A Nanobody Against a Bacterial DUF4258 Protein

A surface made of loops and strands poses a mixed chemical problem. Its exposed backbone and charged side chains need polar partners to replace the water they lose, while its nonpolar groups need cover of the right shape. The target here, a bacterial DUF4258 domain-containing protein, presented such a surface to a nanobody. All structures and binding effects described are model predictions, and experiments might show otherwise.

The target sequence was: MSNAAKKLSKQVLRSSGRTAANNLAEQLFMKQVKSNPLSGAKHLKNIIMNDSRWLASKGWIKMEQTKILKNGSKVVIHFVYNTITRKTADFKFK

The starting nanobody was: QVQLVESGGGLAKPGGSLRLSCVATGTIISKYLTGWYRQAPGKDRELVAEIFISGSTHYADSVKGRFTISRDDAKNAVYLQMSDLKSEDTAVYYCNITDTRSVAYGGNFYSYWGQGTRVTVSS

In silico complex, binder last:
């Protein structure tokens, strides 16, 4: 792949992540996370913030909430949090 | 009647260490986003370090690797261990706890602040 194609491919991968819930448990958890995103969330320190919408230089950090369902499966939601403005965005299942 | 009582500020030499403490009364500190801010004369207040409800941490780039935030749930306290102090660290340091349950407060974050403790780093 050319360098331009590799750069475009990396941009597409950085925007990846699912926004649609696959089932009711995921739907309810996303609703809960969006209503109170920082309760139980952890900062993902090892993530490079190179999406131009969410630059670390502008105060953005990546956050994660996790829920273990009754059947033992794990639902993971990532989002971005701005440490300056205290806004949240880009909620996705992982 | 949430109150934050700060201590540990003072005078330090460059390269020295100080430990700031903040004890909360009237609430349980582990329910909050908790952090330290500082304000130097003529500058805006800036975030130094914060510890999320989960226990994960975030640091300003200017203090990363030199300062460590921790929380002691049994003592209802948050600490800032400051090492390798520099003159640029001179400021009034404020303890902050923030209630991030937006539904409970009409969609706005609610914060409580300590009175501040002065840290002076001089040669």
């Amino acid at each position: 792949m050319s360098n331009a194609a590799k750069k475009l491919s990396k941009q597409v991968l950085r925007s990846s992540g699912r926004t649609a819930a696959n089932n009711l448990a995921e739907q309810l958890f996303m609703k809960q996370v969006k209503s109170n995103p920082l309760s139980g969330a952890k900062h993902l320190k090892n993530i490079i913030m190179n999406d131009s919408r969410w630059l670390a230089s502008k105060g953005w950090i990546k956050m994660e909430q996790t829920k273990i369902l009754k059947n033992g499966s794990k639902v993971v939601i990532h989002f971005v949090y701005n440490t300056i403005t205290r806004k949240t965005a880009d909620f996705k299942f992982k | 009647q949430v109150q934050l009582v700060e201590s540990g500020g003072g005078l330090a030499k460059p390269g020295g260490s100080l430990r700031l403490s903040c004890v909360a009364t009237g609430t349980i500190i582990s329910k909050y986003l908790t952090g330290w801010y500082r304000q130097a004369p003529g500058k805006d207040r800036e975030l130094v370090a914060e510890i999320f409800i989960s226990g994960s941490t975030h640091y300003a780039d200017s203090v990363k690797g030199r300062f460590t935030i921790s929380r002691d749930d049994a003592k209802n306290a948050v600490y800032l261990q400051m090492s390798d102090l520099k003159s640029e660290d001179t400021a009034v340091y404020y303890c902050n706890i923030t209630d991030t349950r937006s539904v409970a407060y009409g969609g706005n974050f609610y914060s409580y602040w300590g009175q501040g403790t002065r840290v002076t780093v001089s040669s």

Residues are numbered sequentially along each chain, without an antibody numbering scheme. At the start, the nanobody's CDR2 loop lay along the target loop from S39 to K45 and over strand residues I61, M63 and Y81. Its CDR3 loop met target S35, N36, L38 and R86, and its framework residue Y37 also hydrogen-bonded to that arginine. Each design was made by mutating the best nanobody so far, called the template.

The first design carried H58Q, replacing a CDR2 histidine that rested against target H43, I61 and T83. For binding to the target, the mutation was predicted to be strongly detrimental. No reliable bound structure emerged, but a flexible amide was probably a poor substitute for a flat ring on this patch.

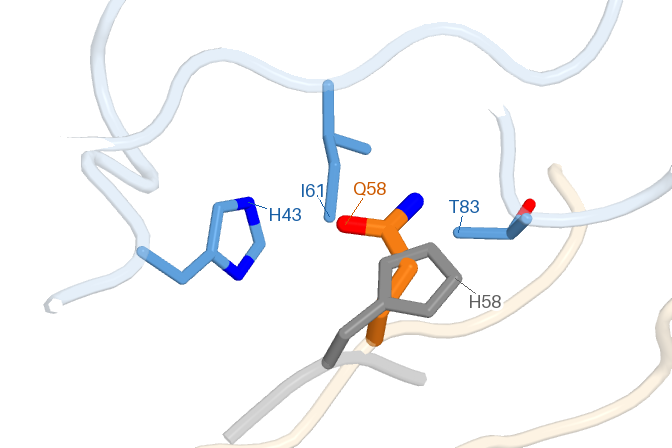
H58Q is shown with the old side chain in gray, the new one in orange, and target H43, I61 and T83 in blue. Only one of the repeated predictions is pictured each time, with dashes for its possible hydrogen bonds; the text goes by what most predictions agree on, which may be fewer bonds.

S54T/F109Y changed a CDR2 serine bonded to the backbone of target A41 and a CDR3 phenylalanine lying against target R86. As a result, predicted affinity increased greatly, and this design became the template. T54 kept the hydrogen bond and added packing against target G40 and A41, while Y109 reached target L38 as well as R86. Each mutation extended an existing contact, and either may have supplied the gain.

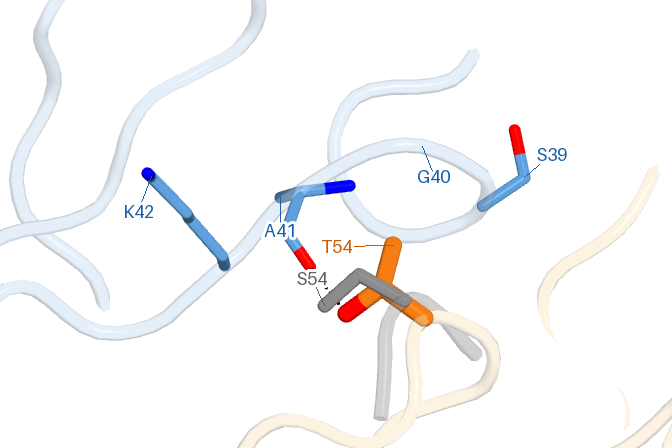
S54T is shown beside target S39, G40, A41 and K42.

F52N/N96S/Y109Q replaced the CDR2 ring covering target M63 and Y81, a CDR3 asparagine grazing target R86, and the new tyrosine. In the presence of these mutations, modelled binding appeared greatly diminished. The complex could not be placed with confidence; the loss of two aromatic surfaces was a plausible cause.

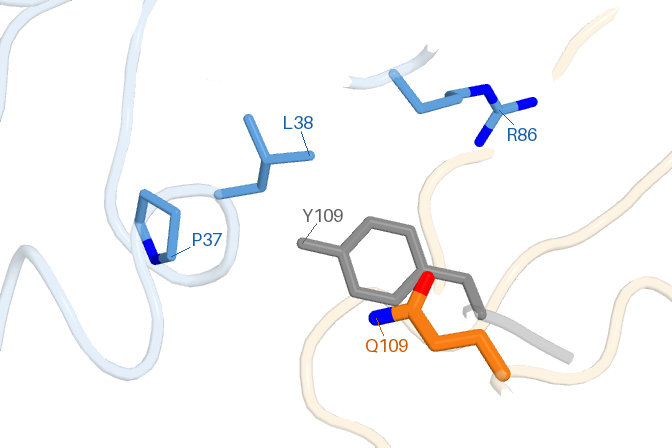
Y109Q is laid onto the template's pose near target P37, L38 and R86.

Y105Q altered a CDR3 tyrosine that only brushed target K34, S35 and T88. The mutation left predicted binding basically where it was, and the template was kept. The glutamine made similarly faint contact with target T88 and F91, as suited a peripheral position.

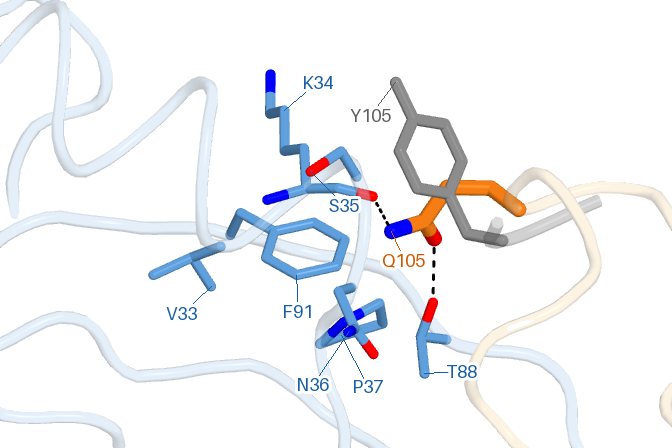
Y105Q is shown with target residues including K34, S35, T88 and F91.

S56H/Y109M changed a CDR2 serine that touched target K42 and bonded to the H43 backbone, along with the tyrosine on target L38 and R86. The pair was computed to be highly detrimental to binding. No dependable structure resulted. Histidine may have crowded the target loop, or methionine may have covered the arginine less well than a ring.

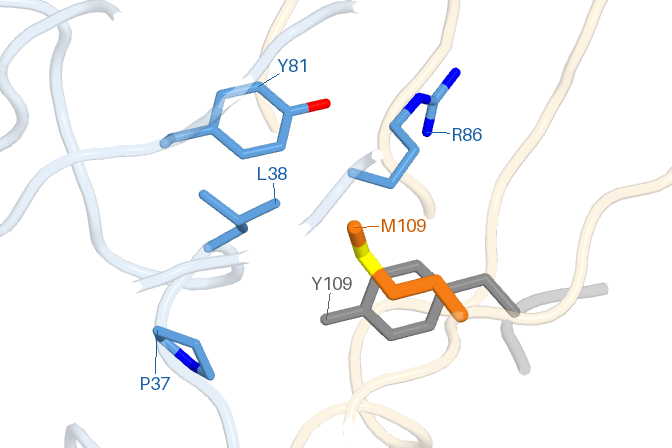
Y109M is shown with target P37, L38, Y81 and R86.

T98M replaced a CDR3 threonine that both packed against target R86 and hydrogen-bonded to it. As a result, predicted affinity fell sharply. The binding geometry became uncertain, but methionine is longer and has no hydroxyl, which suggested that the arginine favored a compact polar neighbor here.

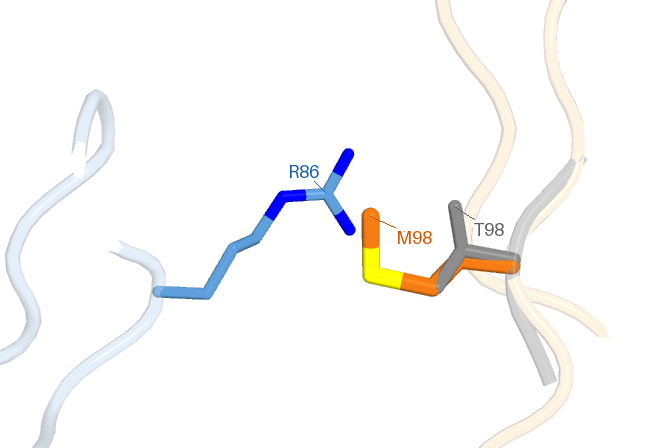
T98M is laid onto the template's pose beside target R86.

T54I/T100I/S102K altered the threonine bonded to target A41 and two CDR3 residues, one resting on target L38 and the other skimming N36. With these mutations, modelled binding appeared diminished. I54 touched target G40, A41 and K42 but lost the backbone hydrogen bond, I100 touched target L38 and S39, and K102 found no steady partner. The added nonpolar contact may not have repaid the lost bond.

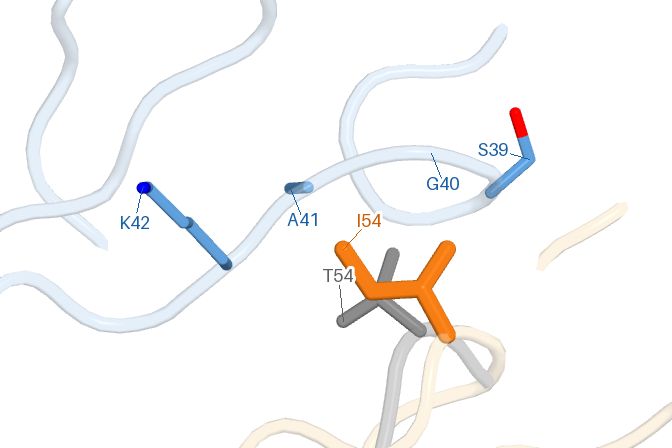
T54I is shown beside target S39, G40, A41 and K42.

H58Y exchanged the histidine on target H43, I61 and T83 for tyrosine. Basically, this pushed predicted binding neither way, and the histidine was retained. Tyrosine covered the same residues. Set beside H58Q, the result suggested that an aromatic ring mattered more than its particular polar groups.

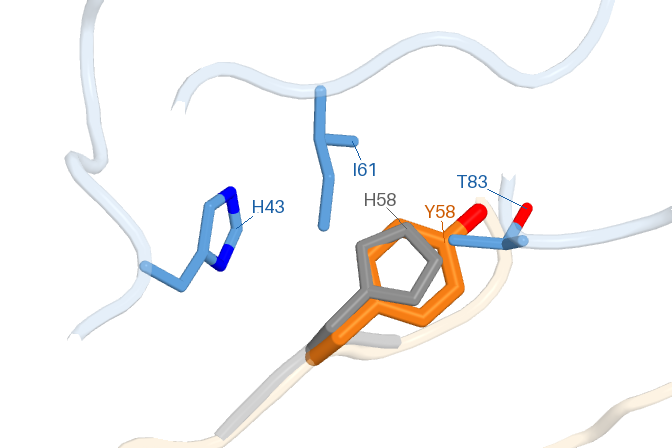
H58Y is shown against target H43, I61 and T83.

Y105L replaced the tyrosine at the fringe of target K34, S35 and T88. For binding, the mutation was predicted to be beneficial, and it joined the template. Leucine itself made no steady contact, but nanobody T100 gained a hydrogen bond to target N36, while Y109 left target L38. The benefit may have come from a resettling of CDR3, although the contacts did not explain why leucine helped and glutamine did not.

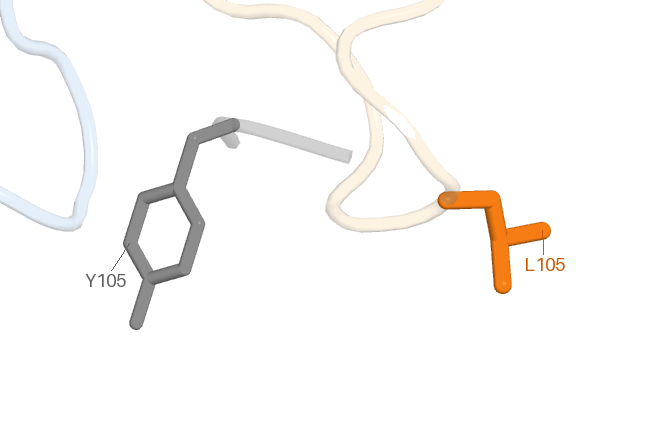
Y105L is shown with the old nanobody laid onto the new pose and no target residue close enough to draw.

I53Y/T54L/T57Q changed three CDR2 residues. I53 lay against target S39, T54 bonded to target A41, and T57 bonded to target K45 and, through its own backbone, to H43. As a result of the mutations, computed affinity decreased steeply. No trustworthy complex was obtained. Leucine could not replace the T54 hydroxyl, and three larger side chains may have crowded the loop.

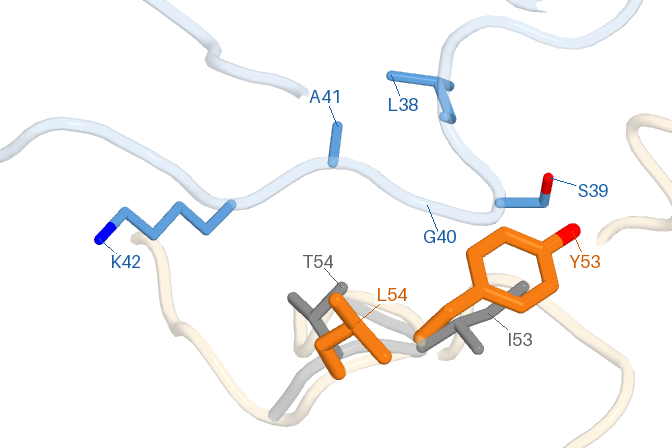
T54L and I53Y are shown along target residues L38 to K42.

S56G/T57I altered neighboring residues that together engaged target K42, H43 and K45. In their new form, the nanobody's predicted binding appeared much diminished, with no well-defined arrangement. Both hydroxyls were gone, and glycine may also have loosened this stretch of CDR2.

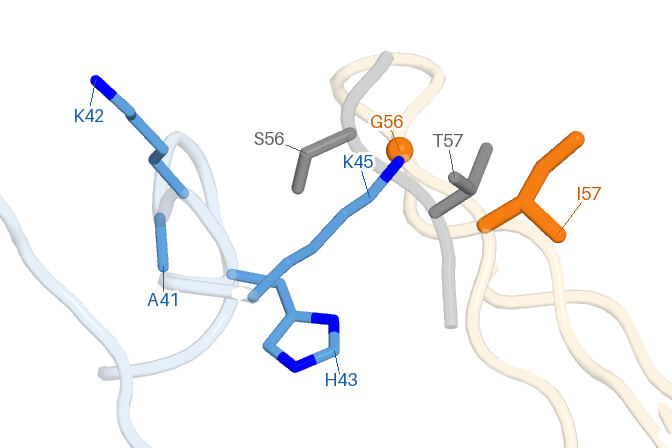
T57I and S56G are shown with target A41, K42, H43 and K45.

V103I/S111E changed two CDR3 residues that had no steady target contact in the template. The pair pushed predicted binding far downward. No reliable structure was found, and the template's contacts offered no explanation.

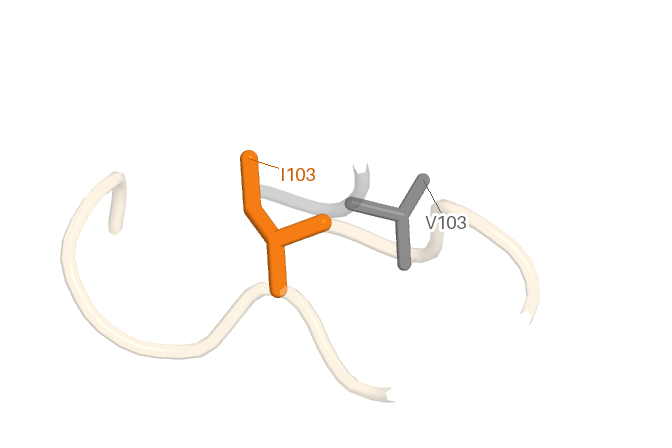
V103I is laid onto the template's pose, with no target residue close enough to draw.

L33I/F52R altered a CDR1 leucine that grazed target L38, Y81 and R86, and the phenylalanine then lying on target H43, M63 and Y81. For binding, the combination was predicted to be severely detrimental. The bound geometry was unresolved, but putting a charge on a largely nonpolar patch was a likely cost.

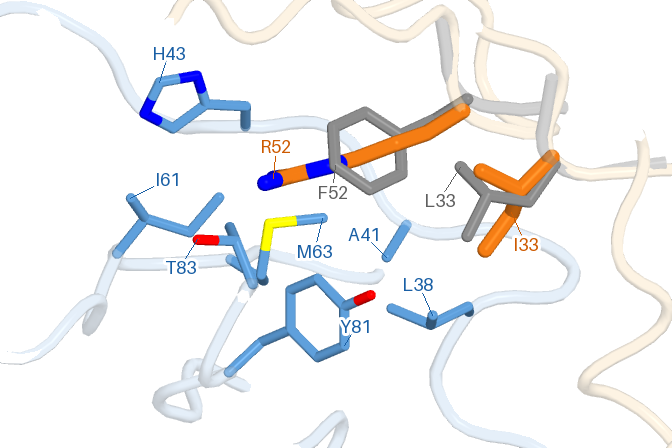
F52R and L33I are laid onto the template's pose near target residues including L38, H43, M63 and Y81.

F52T/T98I replaced the same phenylalanine and the threonine bonded to target R86. As a result, expected affinity dropped greatly, and no convincing complex formed in the model. The design gave up both a ring and the hydroxyl facing the arginine, so their separate costs remained unknown.

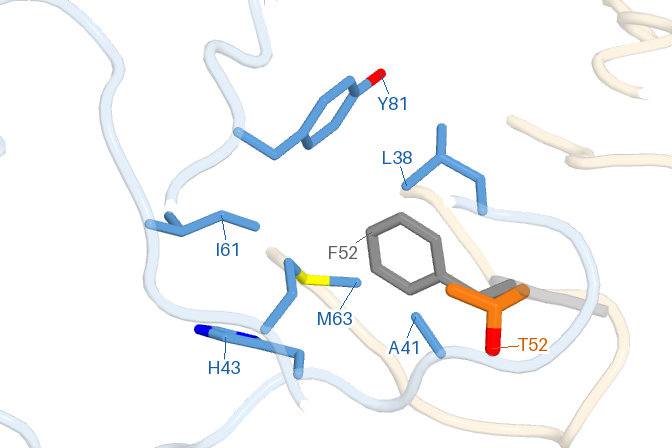
F52T is laid onto the template's pose near target residues including H43, I61, M63 and Y81.

I53P/V103I/S111E combined a mutation of the isoleucine on target S39 with the earlier pair at two CDR3 positions lacking steady contacts. In the presence of all three, modelled binding appeared enhanced, and the design became the template. P53 still touched target S39, I103 packed against target L38 and R86, and E111 formed a salt bridge with R86. Nanobody A104 also gained contact with target S35. Since the pair had fared badly on the same template, proline made the difference in this combination, perhaps by restricting CDR2 and changing how the nanobody sat. It was never tested alone.

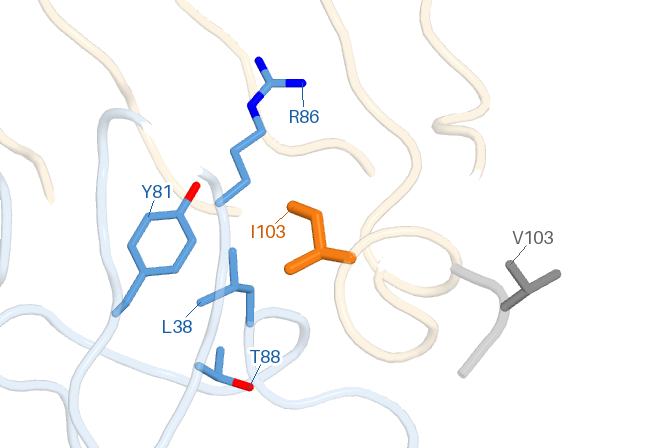
V103I is shown near target L38, Y81, R86 and T88, with the old nanobody laid onto the new pose.

T57K replaced the threonine bonded to target H43 and K45. Predicted binding basically did not move, and the mutation was not kept. Lysine lost the bond to target K45 but preserved its backbone bond to H43, suggesting that the K45 bond was dispensable.

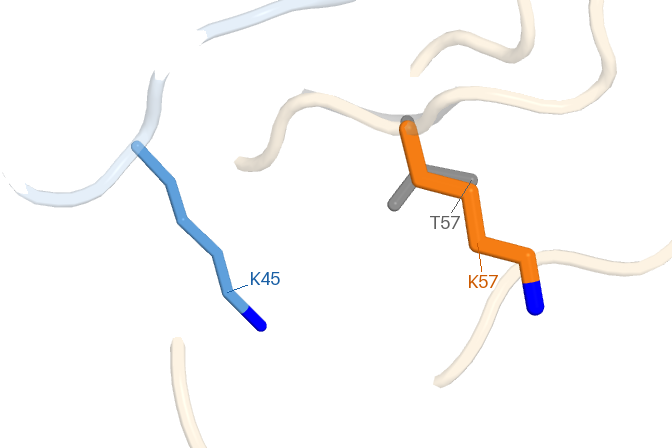
T57K is shown beside target K45.

The best design overall carried I53P/S54T/V103I/Y105L/F109Y/S111E. It had a confidently modelled interface and was predicted to bind far better than the starting nanobody.

Its sequence was: QVQLVESGGGLAKPGGSLRLSCVATGTIISKYLTGWYRQAPGKDRELVAEIFPTGSTHYADSVKGRFTISRDDAKNAVYLQMSDLKSEDTAVYYCNITDTRSIALGGNYYEYWGQGTRVTVSS

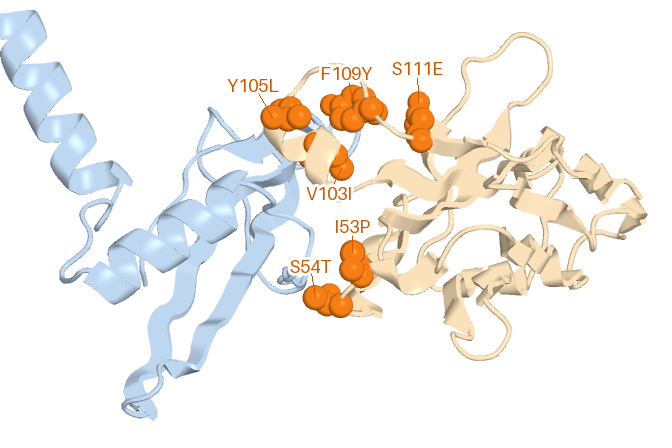
The final complex is shown with the target in pale blue, the nanobody in pale orange and the mutated side chains as orange spheres.

Over the target's strands, the predictions favored aromatic side chains on the nanobody: phenylalanine at 52, and histidine or tyrosine at 58. Along the target loop they favored small hydroxyl residues, T54 and S56, bonded to the backbone of target A41 and H43, while position 57 bonded through its own backbone and tolerated lysine. Around target R86 they favored hydrogen bonds from Y37, N96 and T98 and a ring at 109. Nonpolar I103 and acidic E111 completed that enclosure, but were favored only together with P53. Nearby, T100 bridged target N36 and L38, and leucine was preferred at 105 without a steady contact of its own. The predictions disfavored designs that removed the rings at 52, 58 or 109, or the hydroxyls at 54, 56 or 98, although only positions 58 and 98 were tested by single mutations.